The target is a DUF3826 domain-containing protein from Bacteroidales.

Target sequence: MMKKALILLLLYFSAAIAGRAQQQQPLTPEQKEKQLYEAIQKQVDDYAENLNLEDWQIFYADSILTHNLVELSKEYEAQSKNKVSDSSIYMLIQDTWMEKTYQAFKQILNEEQWQKYLKTGAGRAKKDRDKRAAKAKKS

Starting nanobody, numbered sequentially along the chain: QVQLVETGGGLVQPGGSLRLSCTASGFSISTLFATWYRQAPGKQRELVAVISSDGSITNYTDSVRGRFTISRDNTKNMVYLQMNSLKPEDTAVYYCNVKPYDSWGQGTQVTVSS

This is the structural model for those sequences.
């Protein structure tokens, strides 16, 4: 089962694509950035607690998540600015950055922590990304 | 088996700069994560900066962010810490360490005093 923080981050990006993040008034760029960094910090804290991370691992997890989610957000905004509405393009961007996060965590986690990470839903998400990549190659 | 040697420490006035070097011998650091720690008198060793194996990911403790820069040169098997705008509270023995190998150097003293 995916962690609540990871689920919220994925819904945040998905809703932004579908326009469902729109509220009574649109978020300013500053408000969007603040929400992104708050969500990143929440996810880092959740991983630190649930995986029992050491201080050096927390520093790397923070950098991995911050870099990758900020870059994901930039790529999403670039496609949205160009009025791209094809959901498969946004899914490919998400899959690319989720895969980079998966591989980076594999490098910093010991075997016990890695097994816990896979059970957070990361293992299921990896299998799903691999299936999507295989279908794309056939087409 | 493995040896890490820190150099570049010394006495410097507040506002000054130092560049620490960490040289690895007996093994390659090109696949390893590198960290700088420091230990001030009477305090526990604290993490200062981290850098990923290819240098693409870095992070810093808040008290040094914007003043210190960690870097590496894998072809020379070296890690660096550029320390600018030094403050008296930066006075400590600085250690480099590589992960997950968990190897340590002997440390180099940095003293910031007017």
């Amino acid at each position: 089962m995916m962690k609540k923080a990871l689920i919220l981050l994925l819904l945040y990006f998905s809703a932004a694509i579908a326009g469902r993040a729109q509220q009574q008034q649109p978020l300013t760029p500053e408000q969007k950035e603040k929400q992104l960094y708050e969500a990143i910090q929440k996810q880092v804290d959740d991983y630190a607690e649930n995986l029992n991370l050491e201080d050096w691992q927390i520093f790397y997890a923070d950098s991995i998540l911050t870099h990758n989610l900020v870059e994901l957000s930039k790529e999403y905004e670039a496609q949205s600015k160009n009025k791209v509405s094809d959901s498969s393009i946004y899914m490919l961007i998400q899959d690319t950055w989720m895969e980079k996060t998966y591989q980076a965590f594999k490098q910093i986690l010991n075997e016990e922590q890695w097994q816990k990470y896979l059970k957070t839903g990361a293992g299921r998400a990896k299998k799903d990304r691999d299936k999507r990549a295989a279908k794309a190659k056939k087409s | 088996q493995v040896q890490l040697v820190e150099t570049g420490g010394g006495l410097v006035q507040p506002g000054g700069s130092l560049r620490l070097s960490c040289t690895a011998s007996g093994f390659s650091i090109s696949t390893l994560f590198a960290t700088w720690y420091r230990q001030a008198p009477g305090k526990q060793r604290e993490l200062v900066a981290v850098i990923s194996s290819d240098g693409s990911i870095t992070n810093y403790t808040d008290s040094v962010r914007g003043r210190f820069t960690i870097s590496r040169d894998n072809t020379k098997n070296m890690v660096y810490l550029q320390m600018n705008s030094l403050k008296p509270e930066d006075t400590a023995v600085y250690y480099c360490n590589v992960k997950p190998y968990d190897s340590w150097g002997q440390g180099t003293q940095v003293t910031v005093s007017s």

All structures and binding outcomes here are computed predictions, and none has been measured.

The first design makes the change I51Q in the binder's CDR2, where I51 forms a backbone hydrogen bond to target Y60. Predicted engagement of the target improves greatly, and this becomes the working design. Q51 has no steady contact with the target, and binder V50 loses its contact with Y60, so the contacts do not explain the gain.

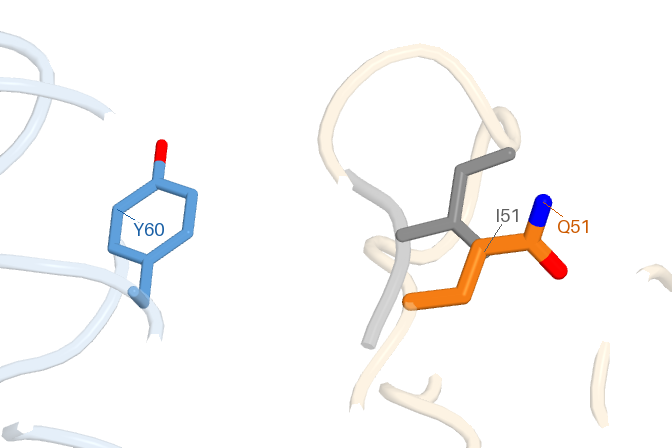
I51Q beside target Y60, with the old side chain gray, the new one orange and target residues blue. The close-ups each come from a single predicted structure, whose polar contacts are dashed; the text goes by what most predictions agree on, which may be fewer bonds.

Next comes K99P in CDR3, where the lysine lies against target W56. The result is a looser predicted binder than the working design and is set aside. The pose shifts: P99 meets W56 and Y60, and its backbone hydrogen-bonds to target Q107. Binder F33 trades W56 and I108 for I64 and A104, while binder Y37 loses a hydrogen bond to target D55. Here the losses apparently outweigh the gains.

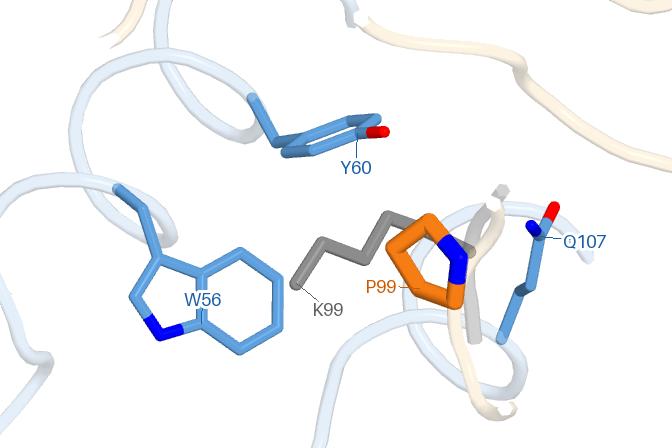
K99P with target W56, Y60 and Q107, the old binder laid onto the new pose.

T35Y/T58I alters a CDR1 threonine that grazes target W56 and a CDR2 threonine whose backbone hydrogen-bonds to target S63. The variant's modelled grip is far looser, and both changes are dropped. No reliable pose emerges. A tyrosine may be too bulky for position 35, though either change could be responsible.

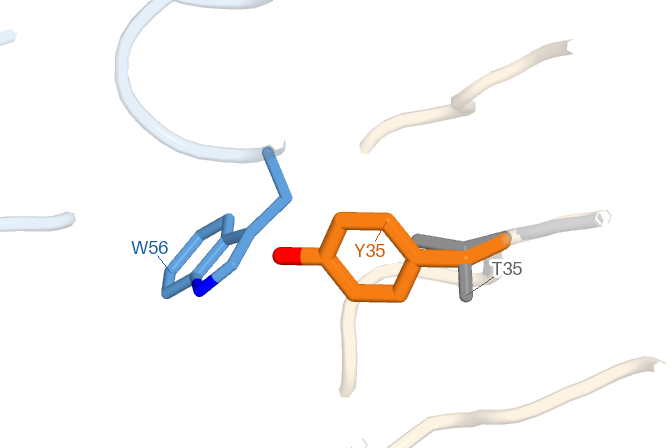
T35Y near target W56, the variant laid onto the earlier design's pose.

T58N/N59M replaces the same CDR2 threonine and its neighbour. Binder N59 rests against target F59 and hydrogen-bonds to that residue's backbone and to target D62. Given these changes, the variant is expected to fall far short of the working design. It cannot be placed confidently on the target. Methionine lacks asparagine's hydrogen-bonding amide, a plausible cost, although T58N may also contribute.

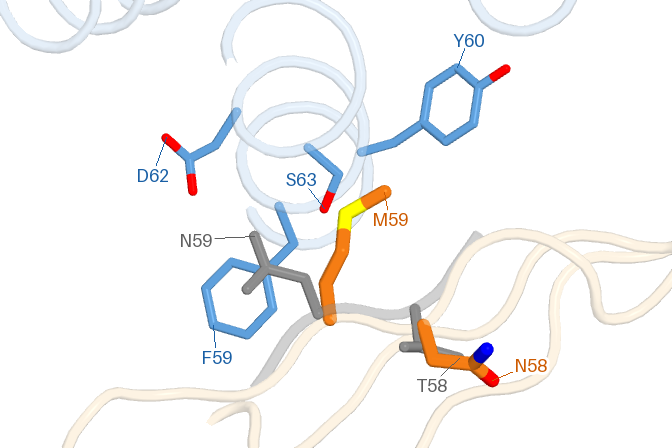
T58N/N59M with target F59, Y60, D62 and S63, the variant laid onto the earlier design's pose.

T35D/S52D puts aspartates at two lightly engaged positions: T35 in CDR1 brushes target W56, and S52 in CDR2 brushes target Y60. Predicted engagement rises sharply, and both changes join Q51 in the working design. D35 lies against Y60 and hydrogen-bonds to it, while D52 has no steady contact. The pose shifts, with binder F33 moving from W56 and I108 to I64 and A104. Binder T31 gains a backbone hydrogen bond to Q107, and Y37 loses its bond to D55. A carboxylate is a good partner for a tyrosine hydroxyl, so D35 may anchor this pose, but the gain belongs to the pair.

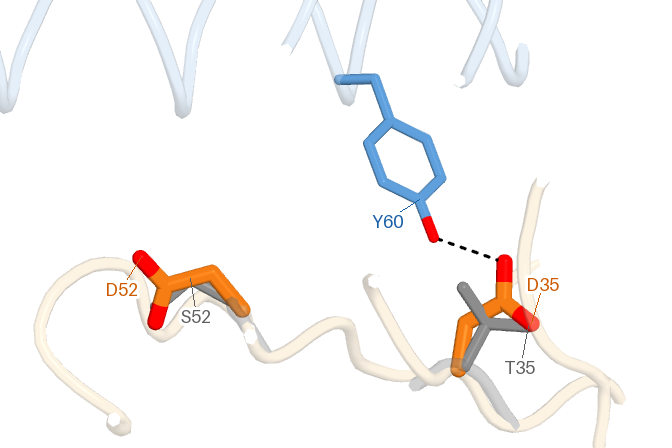
T35D/S52D with target Y60, the old binder laid onto the new pose.

V50I/I57Y enlarges two CDR2 residues. V50 now sits against target F59 and Y60, and I57 against target S63, I64 and H67. This gives a much looser predicted binder, which is not kept. I50 retains the valine's partners, and Y57 adds contact with A104 and a hydrogen bond to N68, but binder S56 loses its backbone hydrogen bond to H67. The added bulk may strain the fit despite the extra contacts.

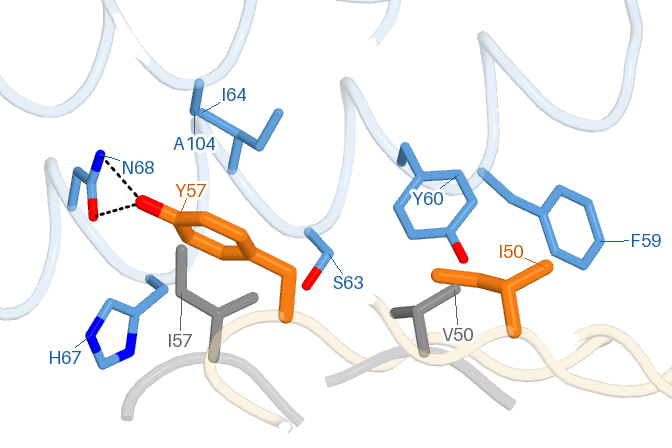
V50I/I57Y with target F59, Y60, S63, I64, H67, N68 and A104.

L32E/V50A adds a charge in CDR1, where L32 just reaches target Q107, and shrinks the valine against F59 and Y60. The computed grip is far looser, so the working design stands. E32 remains marginal and A50 still meets both rings, but binder F33 loses its backbone hydrogen bond to Q107, and framework L47 loses contact with target W56 and Y60. Alanine may underfill the space, though the glutamate could share the blame.

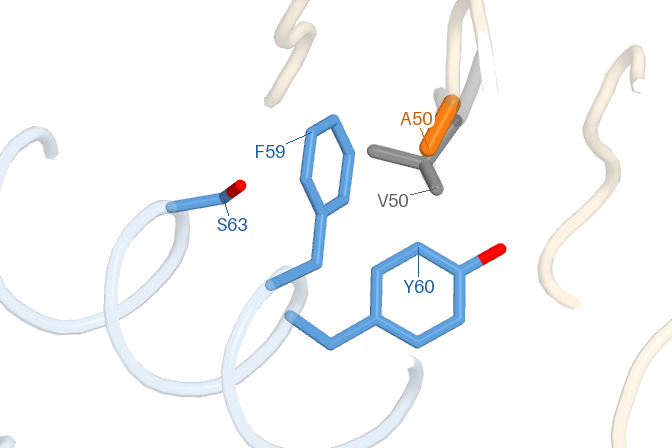
V50A with target F59, Y60 and S63.

F33V/V50L pairs a leucine at that valine's position with a smaller residue in CDR1. F33 contacts target Y60, I64, A104 and Q107, and its backbone hydrogen-bonds to Q107. With these changes, binding is expected to fall well below that of the working design, and neither is retained. The model finds no dependable pose. Valine probably cannot span the surface the ring covers, and leucine may fit poorly at 50.

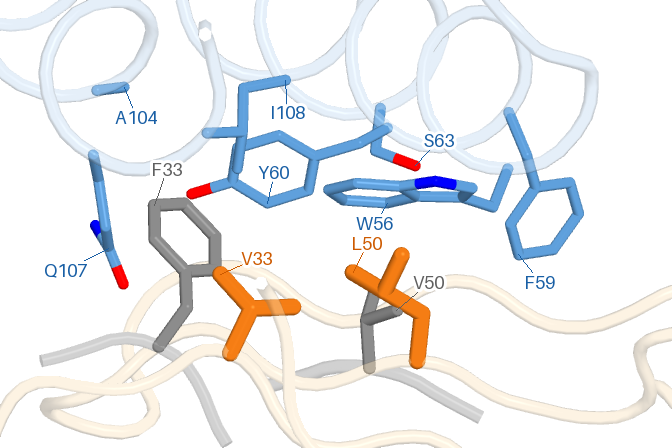
F33V/V50L with target W56, F59, Y60, S63, A104, Q107 and I108.

I57L/K99P changes the isoleucine against target S63, I64 and H67 and the lysine that now touches target W56, Y60 and Q107. Predicted engagement improves, and both changes enter the working design. L57 keeps the same partners, while P99 lies against W56 and Y60 with a backbone hydrogen bond to Q107. Binder L32 settles against Q107, although T31 and S56 lose their backbone bonds to the target. K99P was unfavorable on its own earlier, so proline may suit the pose that came with the aspartates, or leucine may supply the gain.

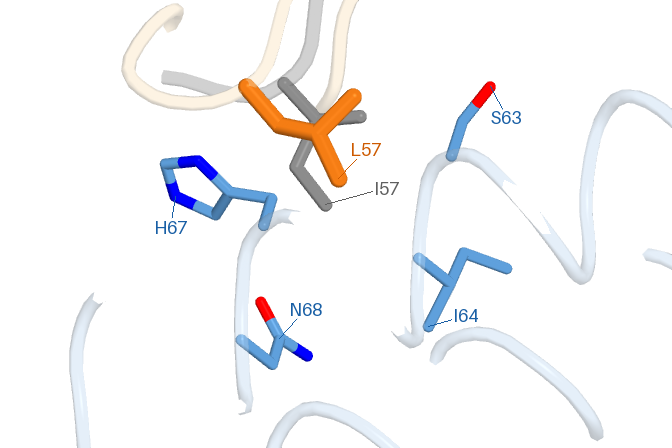
I57L with target S63, I64, H67 and N68.

V50K, made alone, replaces the valine against target F59 and Y60. The variant is predicted to be a far looser binder and is discarded. No convincing pose is found. A long, charged side chain probably cannot be accommodated where a compact, nonpolar one meets the rings.

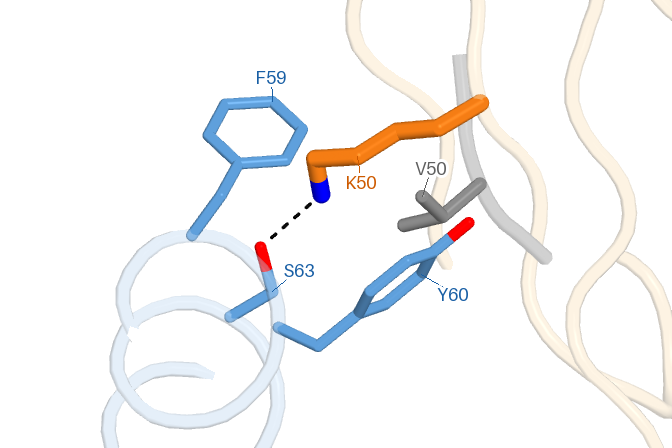
V50K with target F59, Y60 and S63.

Y101V removes a CDR3 ring that leans on target W56. The modelled grip is about as tight as before, and the working design keeps its tyrosine. V101 makes no lasting contact with the target, which suggests that the ring contributes little.

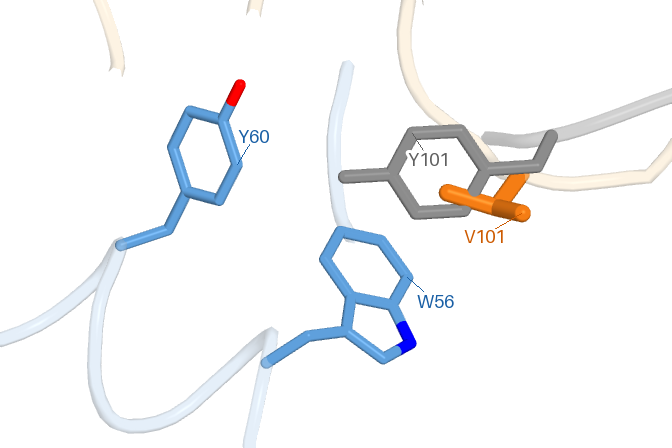
Y101V with target W56 and Y60.

Y101R swaps the same tyrosine, next to target W56, for a positively charged residue. Given this change, the variant is expected to roughly equal the working design, which stays as it is. R101 also finds no steady partner, while binder P100 picks up contact with W56. Position 101 appears to tolerate very different side chains.

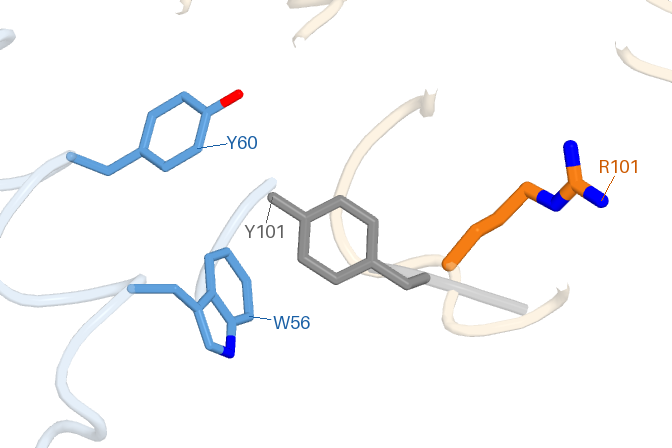
Y101R with target W56 and Y60.

F33M/P99L replaces the ring against target Y60, I64, A104 and Q107 and the proline against W56 and Y60, both of which bond to Q107 through the backbone. Predicted engagement declines, and the pair is dropped. M33 keeps that bond but no longer nestles against Q107. L99 adds side-chain contact with Q107 and I108 but loses its bond. Binder T31 regains its bond to Q107 as L32 loses contact there. The flexible replacements may hold the loops less precisely than the rings do.

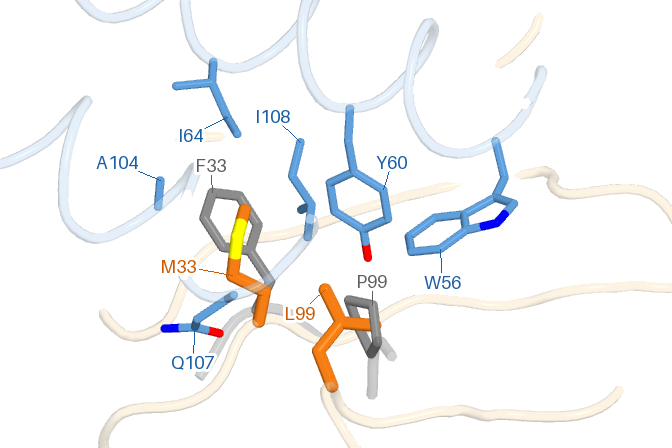
F33M/P99L with target W56, Y60, I64, A104, Q107 and I108.

D35N/V50I neutralizes the aspartate that touches and hydrogen-bonds to target Y60, and lengthens the valine against F59 and Y60. The result is a looser predicted binder and is not carried forward. N35 keeps the hydrogen bond but loses the close packing, while I50 meets the same rings. A neutral amide may be a weaker partner for tyrosine, although V50I has now appeared in two unfavorable designs and could be the cause.

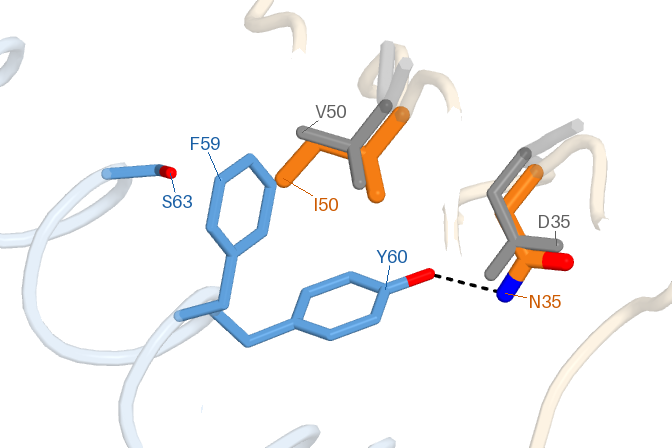
D35N/V50I with target F59, Y60 and S63.

P99F/P100H replaces adjacent CDR3 prolines. P99 contacts target W56 and Y60 and bonds to Q107, while P100 rests against Q107. The computed grip loosens, so the prolines stay. F99 spreads across W56, Y60, Q107 and I108 without the backbone bond, and H100 has no steady contact. Again binder T31 bonds to Q107 and L32 loses contact with it. As with leucine at 99, a wider reach may not compensate for proline's backbone geometry, though the second change clouds the comparison.

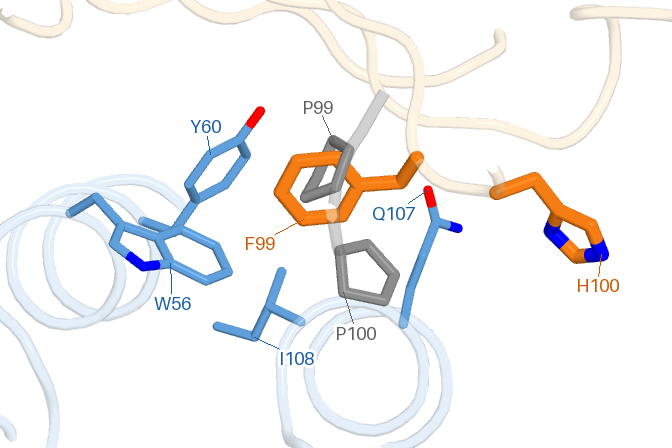
P99F/P100H with target W56, Y60, Q107 and I108.

L57F/N59D alters the leucine against target S63, I64 and H67 and the asparagine that now contacts target F59 and S63, hydrogen-bonding to the latter. Given this pair, the variant is expected to fall short of the working design and is set aside. F57 finds no new partners, and binder D59 keeps its hold on S63 but loses target F59. That loss, a negative charge near target D62 or the bulkier ring could account for the decline.

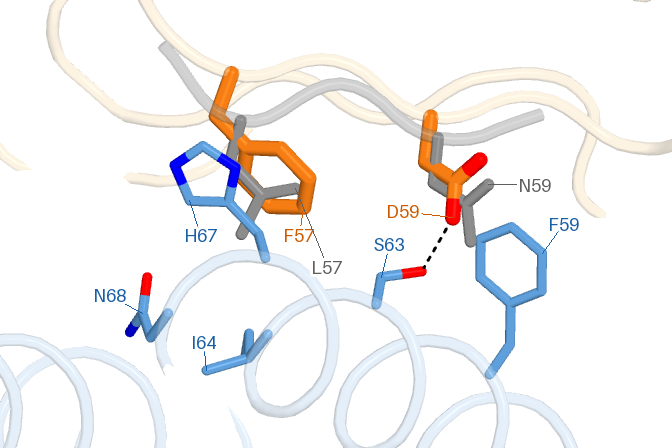
L57F/N59D with target F59, S63, I64, H67 and N68.

D35E/L57A lengthens the aspartate bonded to target Y60 and trims the leucine against S63, I64 and H67. Predicted engagement drops steeply, leaving the working design unchanged. The variant has no trustworthy pose. Glutamate may overshoot the tyrosine, and alanine would leave much of the leucine's patch uncovered, but their effects cannot be separated.

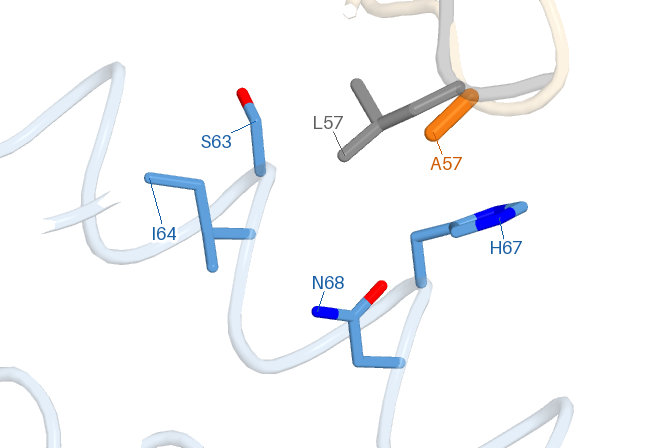
L57A with target S63, I64, H67 and N68, the variant laid onto the earlier design's pose.

The best design overall carries T35D/I51Q/S52D/I57L/K99P. It has a confidently modelled interface and is predicted to bind far better than the starting nanobody.

Final sequence: QVQLVETGGGLVQPGGSLRLSCTASGFSISTLFADWYRQAPGKQRELVAVQDSDGSLTNYTDSVRGRFTISRDNTKNMVYLQMNSLKPEDTAVYYCNVPPYDSWGQGTQVTVSS

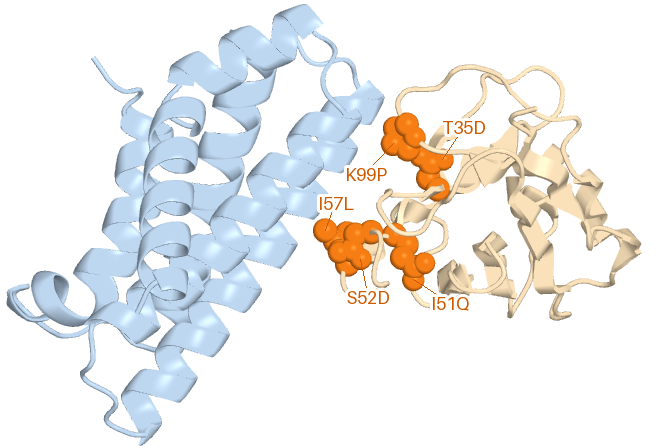
The whole final complex, with the target pale blue, the binder pale orange and side chains that differ from the start as orange spheres.

The predictions favor a binder that covers the target's helical surface around W56, F59 and Y60 and extends to S63, I64, H67, A104 and Q107. Near target Y60, they favor a short carboxylate at binder position 35, a phenylalanine at 33 that also reaches I64 and A104, and a compact valine at 50. Binder L47 and T61 add framework contacts with target F59. Leucine at 57 suits the patch formed by S63, I64 and H67, and a neutral asparagine at 59 bridges target F59 and S63. In this pose, proline at 99 meets W56 and Y60 and, like F33, offers its backbone to Q107. Most of these preferences are inferred from paired changes. Q51 is favored and D52 comes with a large predicted gain, though neither has a steady target contact, while position 101 appears permissive.

The clearest thing to avoid is lysine at 50, and every design that resizes that valine is also predicted to bind worse. The predictions likewise disfavor designs with an aromatic residue or alanine at 57, without the ring at 33, or with a longer or neutral replacement for D35. Close fit and well-placed hydrogen bonds appear to matter more here than reaching additional target residues.